Biochemist: The target is high-potential iron-sulfur protein isozyme 1 from Ectothiorhodospira mobilis.

Its sequence is: AEKLEESSAEAKALSYVHDATTSGHDSYQEGQKCINCLLYTDPSQEEWGGCAVFPGKLVNANGWCTAYVARG

The starting nanobody, numbered sequentially along its chain, is: QWQLVESGGGLVQAGGSLRLSCTASGFIEDFYIIGWYRQTAGNEREWVALIFRDGTIKYADSVKGRFTISRDNAKNTVYLQMNSLKPEDTAVYYCTALDVDEERDEVYKYWGQGTPVTVSS

In silico complex, binder last:
């Protein structure tokens, strides 16, 4: 599977970044990242993994977007 | 079982309009995300318009200003009004719903069968 590009239309519209700590989005909260997002499909994938919002693409485990939902 | 059924696709000339519909077998306001993805040949499905549970609407930059997503909760139906269509909008359009249960850490994703849209130049 190909890595999601930050410059893609779908990634930009959800403010996706490969490194959550570089996010300037008002909704970002420290500590949030793809690997602890409920939508990250396999948390054992510590570098790049699948995300339910971006089928067939890999997101960075340390990334973030506005669709973030914390695992309980 | 949840089911999503799309309709409204077809052939249209560039500059034209189409309205897609997607009817769900259950309540659509409970989904974390409901909306539309599209797929061109040889590529992955990409979202184009989404409604989040909190009412937030997002559009991919390539369709912003031309496409409008809306819903009628009483009919369990979501719509995609597509205006000013371009040949690059040619794709199979899929209705998609994503349900989350944060207390149980459960995620369910549903796809329709797709409705083809062809925009001729």
């Amino acid at each position: 599977a190909e890595k999601l590009e930050e410059s893609s239309a779908e990634a930009k519209a959800l403010s996706y970044v490969h490194d959550a700590t570089t996010s300037g989005h008002d909704s970002y909260q420290e500590g949030q990242k793809c690997i602890n997002c409920l939508l990250y499909t396999d948390p054992s994938q510590e570098e790049w993994g699948g995300c339910a919002v971006f089928p067939g693409k890999l997101v960075n485990a340390n990334g973030w977007c506005t669709a973030y939902v914390a695992r309980g | 079982q949840w089911q999503l059924v799309e309709s409204g696709g077809g052939l249209v000339q560039a500059g034209g309009s189409l309205r897609l519909s997607c009817t769900a077998s259950g309540f659509i306001e409970d989904f974390y995300i409901i909306g539309w993805y599209r797929q061109t040949a040889g590529n992955e499905r990409e979202w184009v318009a989404l409604i989040f549970r909190d009412g937030t609407i997002k559009y991919a930059d390539s369709v912003k200003g031309r496409f409008t997503i809306s819903r009628d909760n009483a009919k369990n139906t979501v719509y995609l009004q597509m205006n000013s269509l371009k040949p690059e909008d040619t794709a199979v359009y899929y209705c998609t719903a994503l349900d989350v249960d944060e207390e149980r850490d459960e995620v369910y994703k549903y796809w329709g069968q797709g409705t083809p849209v062809t925009v001729s130049s």

Structural biologist: All the structures and changes in binding here are computed predictions, not laboratory measurements.

Biochemist: The first trial pairs Asp30Arg in the binder's CDR1 with Lys109Glu in CDR3. What happens?

Structural biologist: The pair ranks slightly higher and becomes the working design. Position 30 has no steady target contact either way. Lys109 hydrogen-bonds to the backbone of target Ala52, which Glu109 only grazes. These contacts don't explain the gain, and neither replacement can be credited alone.

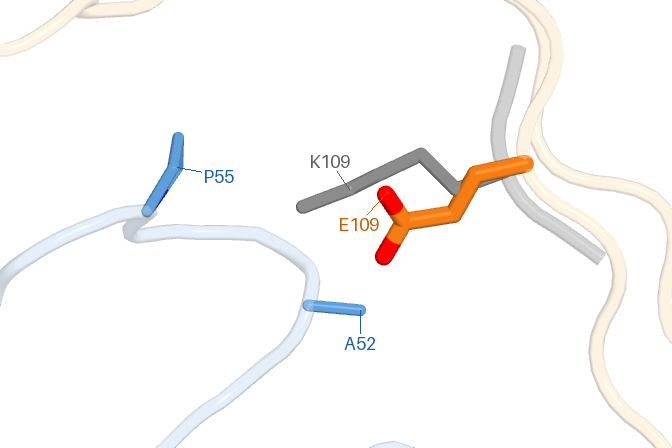
Lys109Glu is shown with the old side chain in gray, the new one in orange, and target Ala52 and Pro55 in blue. In every panel, a dashed line is a polar contact in that particular model; only those that persist from model to model count as bonds in the text.

Biochemist: What about Asp105Arg, in CDR3?

Structural biologist: It ranks about the same and is not kept. Asp105 lies against target Leu38 and Arg71 and hydrogen-bonds to the backbone of Gly72. Arginine gives up that packing but bonds to the backbones of both Arg71 and Gly72, possibly an even trade.

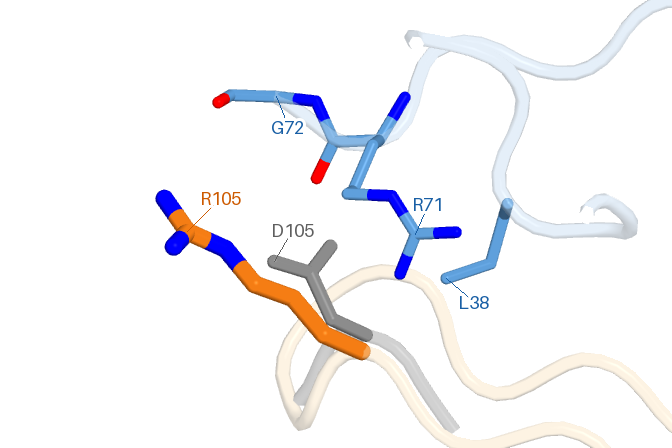
Asp105Arg is shown with target Leu38, Arg71 and Gly72.

Biochemist: And Asp105Gly, which removes that side chain?

Structural biologist: The ranking hardly moves, so aspartate stays. Glycine loses the contacts with target Arg71 and Gly72 and only brushes Leu38, while binder Val100 settles against that leucine. The aspartate's contacts appear dispensable.

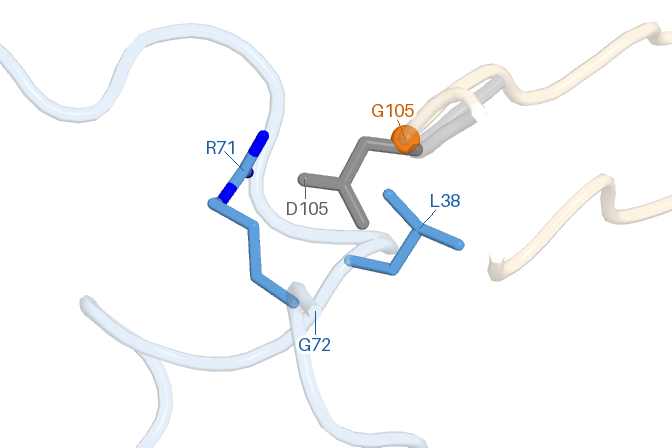
Asp105Gly appears beside target Leu38, Arg71 and Gly72.

Biochemist: How do Tyr32Gln and Ile33Met fare together in CDR1?

Structural biologist: They rank far lower and are dropped. Tyr32 hydrogen-bonds to the backbones of target Ala67 and Tyr68 and rests against Ala67 and Val69, while Ile33 just reaches target Val53. The variant cannot be placed on the target with confidence, so its contacts are unknown. Losing the tyrosine is a plausible cause, but this trial cannot separate the two replacements.

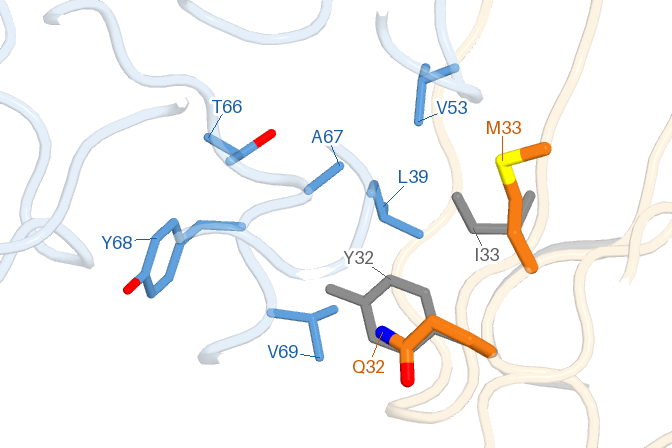
Tyr32Gln and Ile33Met are shown with target Leu39, Val53, Thr66, Ala67, Tyr68 and Val69.

Biochemist: Glu102Arg reverses a charge in CDR3. What is the prediction?

Structural biologist: No real change, and the working design stands. Both side chains lie against target Val69, and binder Val100 gains contact with target Leu38. Valine is nonpolar, so the carbon stretch that glutamate and arginine share may matter more than their charge.

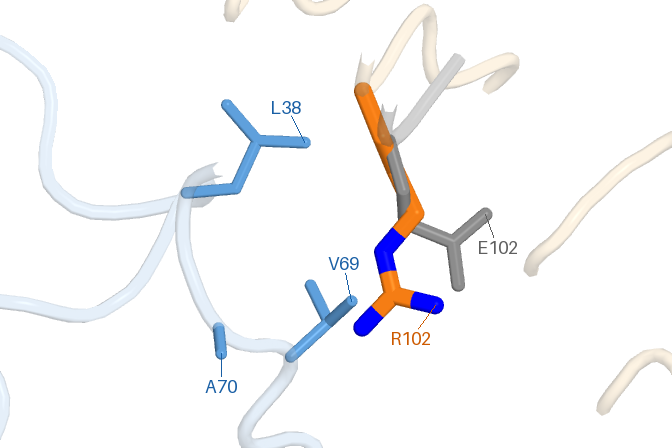
Glu102Arg is drawn with target Leu38, Val69 and Ala70.

Biochemist: What does Lys58Asn do in CDR2?

Structural biologist: It comes out about level and is set aside. Asparagine keeps lysine's contact with target Leu14 and adds a hydrogen bond to the backbone of Ala13, in the same helix. Elsewhere, binder Glu102 and Asp105 lose their packing against target Val69 and Arg71, respectively, which may offset the new bond.

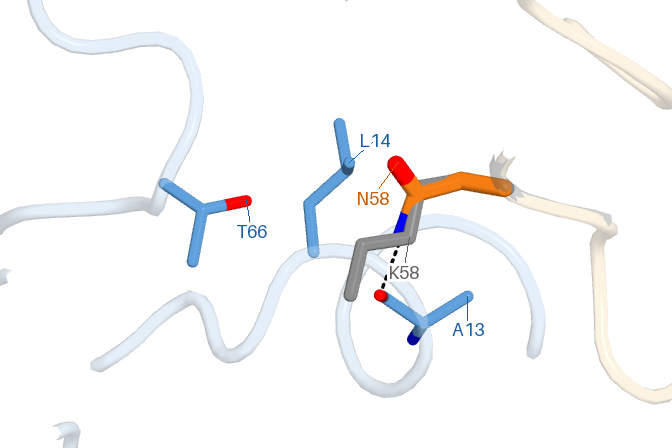
Lys58Asn is shown with target Ala13, Leu14 and Thr66.

Biochemist: How does Tyr32Val do?

Structural biologist: It is expected to hurt greatly, so tyrosine stays. No reliable binding arrangement emerges for this variant. Valine is short and has no hydroxyl, so it presumably cannot reproduce tyrosine's packing and hydrogen bonding along the target loop from Ala67 to Val69. This time the loss traces to position 32 alone.

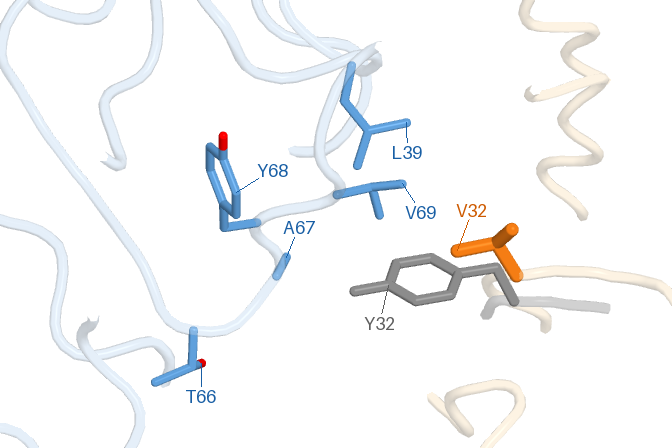
Tyr32Val appears with target Leu39, Thr66, Ala67, Tyr68 and Val69.

Biochemist: And the pair of aromatic replacements, Lys58Phe and Asp105Trp?

Structural biologist: That design ranks far lower and is discarded. Phe58 meets target Leu14 as lysine does. Trp105 lies against target Arg71 and Gly72, without aspartate's hydrogen bond or its contact with Leu38, and binder Glu102 leaves target Val69. Since glycine is tolerated at 105, the lost aspartate contacts seem an insufficient explanation. Added bulk may be the trouble, at either position or both.

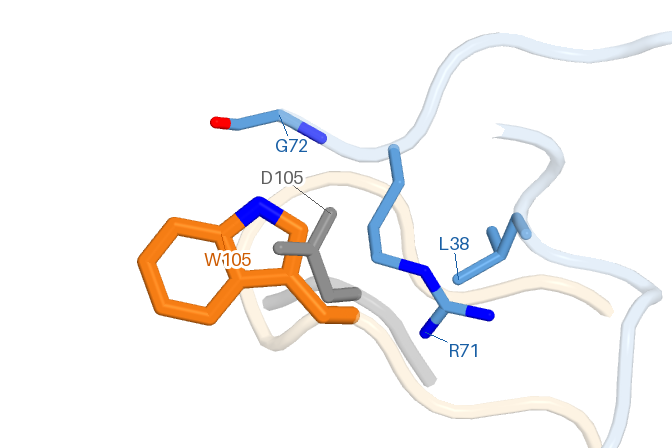
Asp105Trp is drawn with target Leu38, Arg71 and Gly72.

Biochemist: What comes of Glu106Met, in CDR3?

Structural biologist: The ranking is essentially unchanged, and glutamate remains. Either side chain only skims target Leu38, so methionine probably has little chance to bury its nonpolar surface. Contacts gained in the framework, including binder Glu44 against target Lys57, bring no evident benefit.

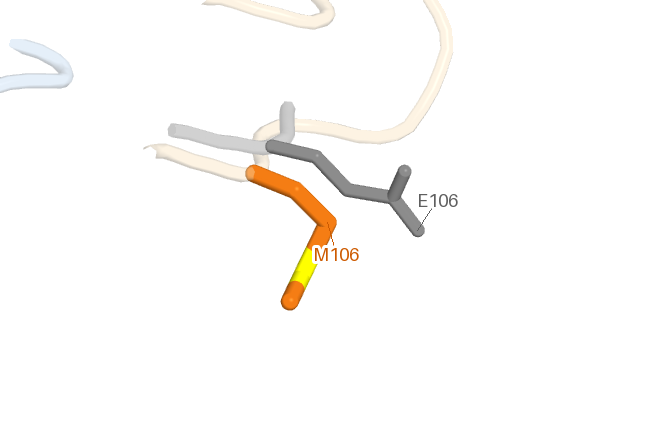
Glu106Met is shown with no target residue near enough to be drawn.

Biochemist: What about Ile33Met by itself?

Structural biologist: It ranks far lower, so isoleucine is retained. Both residues make only glancing contact with target Val53, and the differences lie elsewhere. Binder Trp47 loses target Leu14 and binder Glu44 loses target Gly56, although binder Lys58 gains contacts with target Ala13. I infer that branched Ile33 supports the shape of the binding surface. This replacement alone could account for the earlier drop alongside Tyr32Gln, leaving glutamine's own effect unknown.

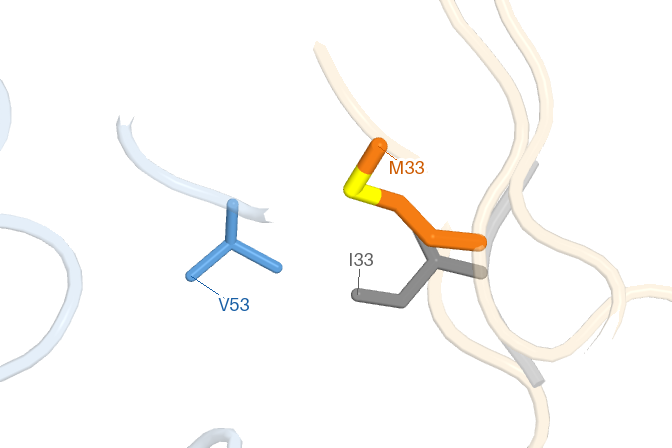
Ile33Met appears beside target Val53.

Biochemist: Val100Ile adds one carbon in CDR3. How does it compare?

Structural biologist: About equally, and it is not adopted. Valine sits at the edge of contact with target Leu38, Leu39 and Val69, whereas isoleucine rests against Leu38 and Val69. The nonpolar chemistry matches, but the closer contact brings no predicted advantage.

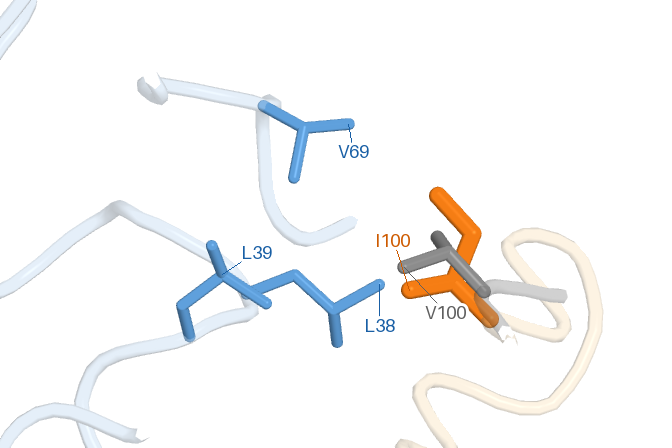
Val100Ile is shown with target Leu38, Leu39 and Val69.

Biochemist: And Asp105Val?

Structural biologist: It is expected to make little difference, so the working design stays. Valine preserves the packing against target Leu38 and Arg71 but loses the hydrogen bond to Gly72. As with glycine, that bond seems to count for little.

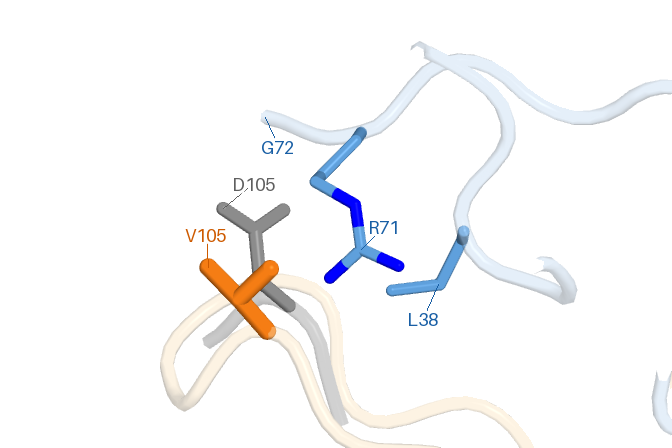
Asp105Val is shown beside target Leu38, Arg71 and Gly72.

Biochemist: Leu98Ile swaps isomers in CDR3. What is the result?

Structural biologist: It ranks higher and joins the working design. Leucine contacts target Leu39 and Ala52, while isoleucine contacts Ala52 and Val53. Binder Val100 also gains packing against target Leu38, and binder Glu109 against target Ala52. The two isomers are alike in size and both nonpolar, so shape is the likely reason: branching nearer the backbone may fit this loop better.

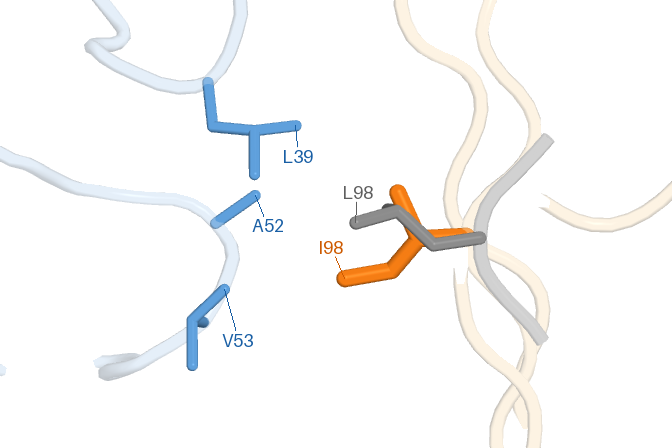
Leu98Ile is drawn with target Leu39, Ala52 and Val53.

Biochemist: With Ile98 in place, what does Val100Ile do?

Structural biologist: Again it ranks about the same, and valine stays. Val100 now lies against target Leu38, and isoleucine adds Val69. Binder Glu102 loses its own contact with that target valine, so packing may simply be redistributed. A few added framework contacts with the target helix don't lift the ranking either.

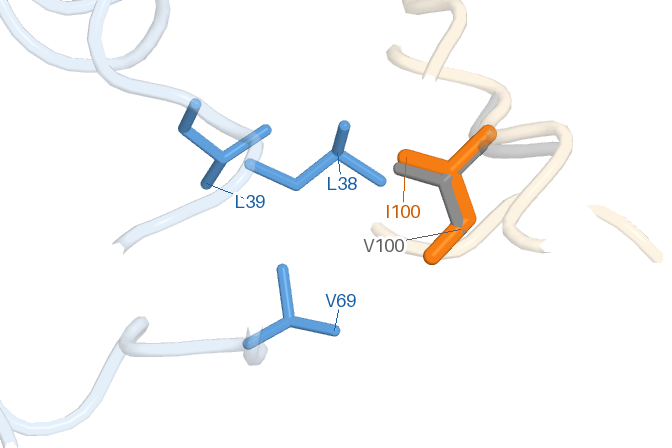
Val100Ile appears with target Leu38, Leu39 and Val69.

Biochemist: How about Glu109Thr?

Structural biologist: It is expected to help slightly and is carried forward. Glutamate rests against target Ala52, which threonine scarcely reaches. Meanwhile, binder Glu44 gains contact with target Lys57, and binder Ala60 with target Ala9. A smaller, neutral residue may let the framework settle closer, though both contacts also appear in trials with no gain, so the explanation is uncertain.

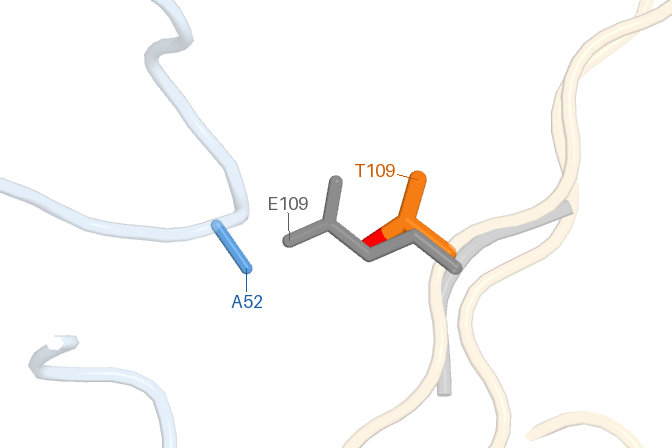
Glu109Thr is shown beside target Ala52.

Biochemist: What happens with Glu102Lys?

Structural biologist: The ranking holds roughly steady, and glutamate is kept. Lysine exchanges the packing against target Val69 for faint contacts with Leu38, Val69, Ala70 and Gly72. Taken with the arginine trial, this suggests that neither charge nor firm packing matters much at 102.

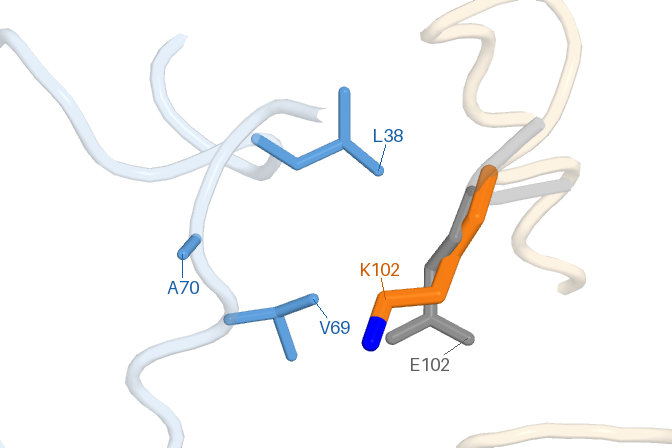
Glu102Lys is drawn with target Leu38, Val69 and Ala70.

Biochemist: And Ile98Trp together with Asp105Glu?

Structural biologist: The pair ranks far lower and is rejected. In the working design, Ile98 fits against target Ala52 and Val53, and Asp105 meets target Leu38, Arg71 and Gly72. The variant's placement is too uncertain to read contacts from. Crowding by tryptophan is my suspicion, since 105 accepts several other residues, but neither replacement is tested alone.

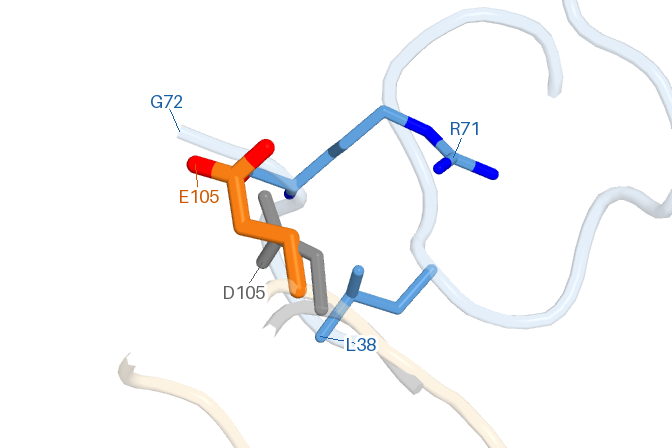
Asp105Glu appears with target Leu38, Arg71 and Gly72.

Biochemist: Which design is best overall?

Structural biologist: The one carrying Asp30Arg, Leu98Ile and Lys109Thr, the last reached by way of glutamate. It ranks far higher than the starting nanobody, and its interface is predicted with confidence.

Its sequence is: QWQLVESGGGLVQAGGSLRLSCTASGFIERFYIIGWYRQTAGNEREWVALIFRDGTIKYADSVKGRFTISRDNAKNTVYLQMNSLKPEDTAVYYCTAIDVDEERDEVYTYWGQGTPVTVSS

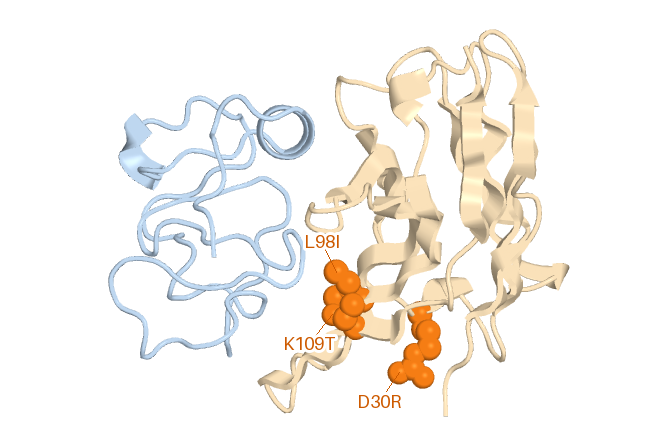
The whole final complex is shown with the target in pale blue, the binder in pale orange, and side chains that differ from the start as orange spheres.

Biochemist: So what does this target want from a binder?

Structural biologist: The predictions favor well-fitted nonpolar contacts and hydrogen bonds to the target's backbone. In the binder, that means tyrosine at 32 against the target loop from Ala67 to Val69, isoleucine at 33, probably for support, and isoleucine at 98 against target Ala52 and Val53. Small, neutral threonine is slightly preferred to glutamate at 109.

Much of the remaining modelled interface is aromatic. Binder Tyr37 and Trp111 meet target Pro55, while binder Trp47 and Phe52 meet target Leu14. Binder Asp61 adds a salt bridge to target Lys12. No trial varies these residues, so their importance rests on contacts alone.

The binder has more freedom at 100, 102, 105 and 106, where every single replacement tried leaves the ranking about level. The predictions disfavor valine at 32, methionine at 33, and both combinations that introduce large aromatics: Lys58Phe with Asp105Trp, and Ile98Trp with Asp105Glu.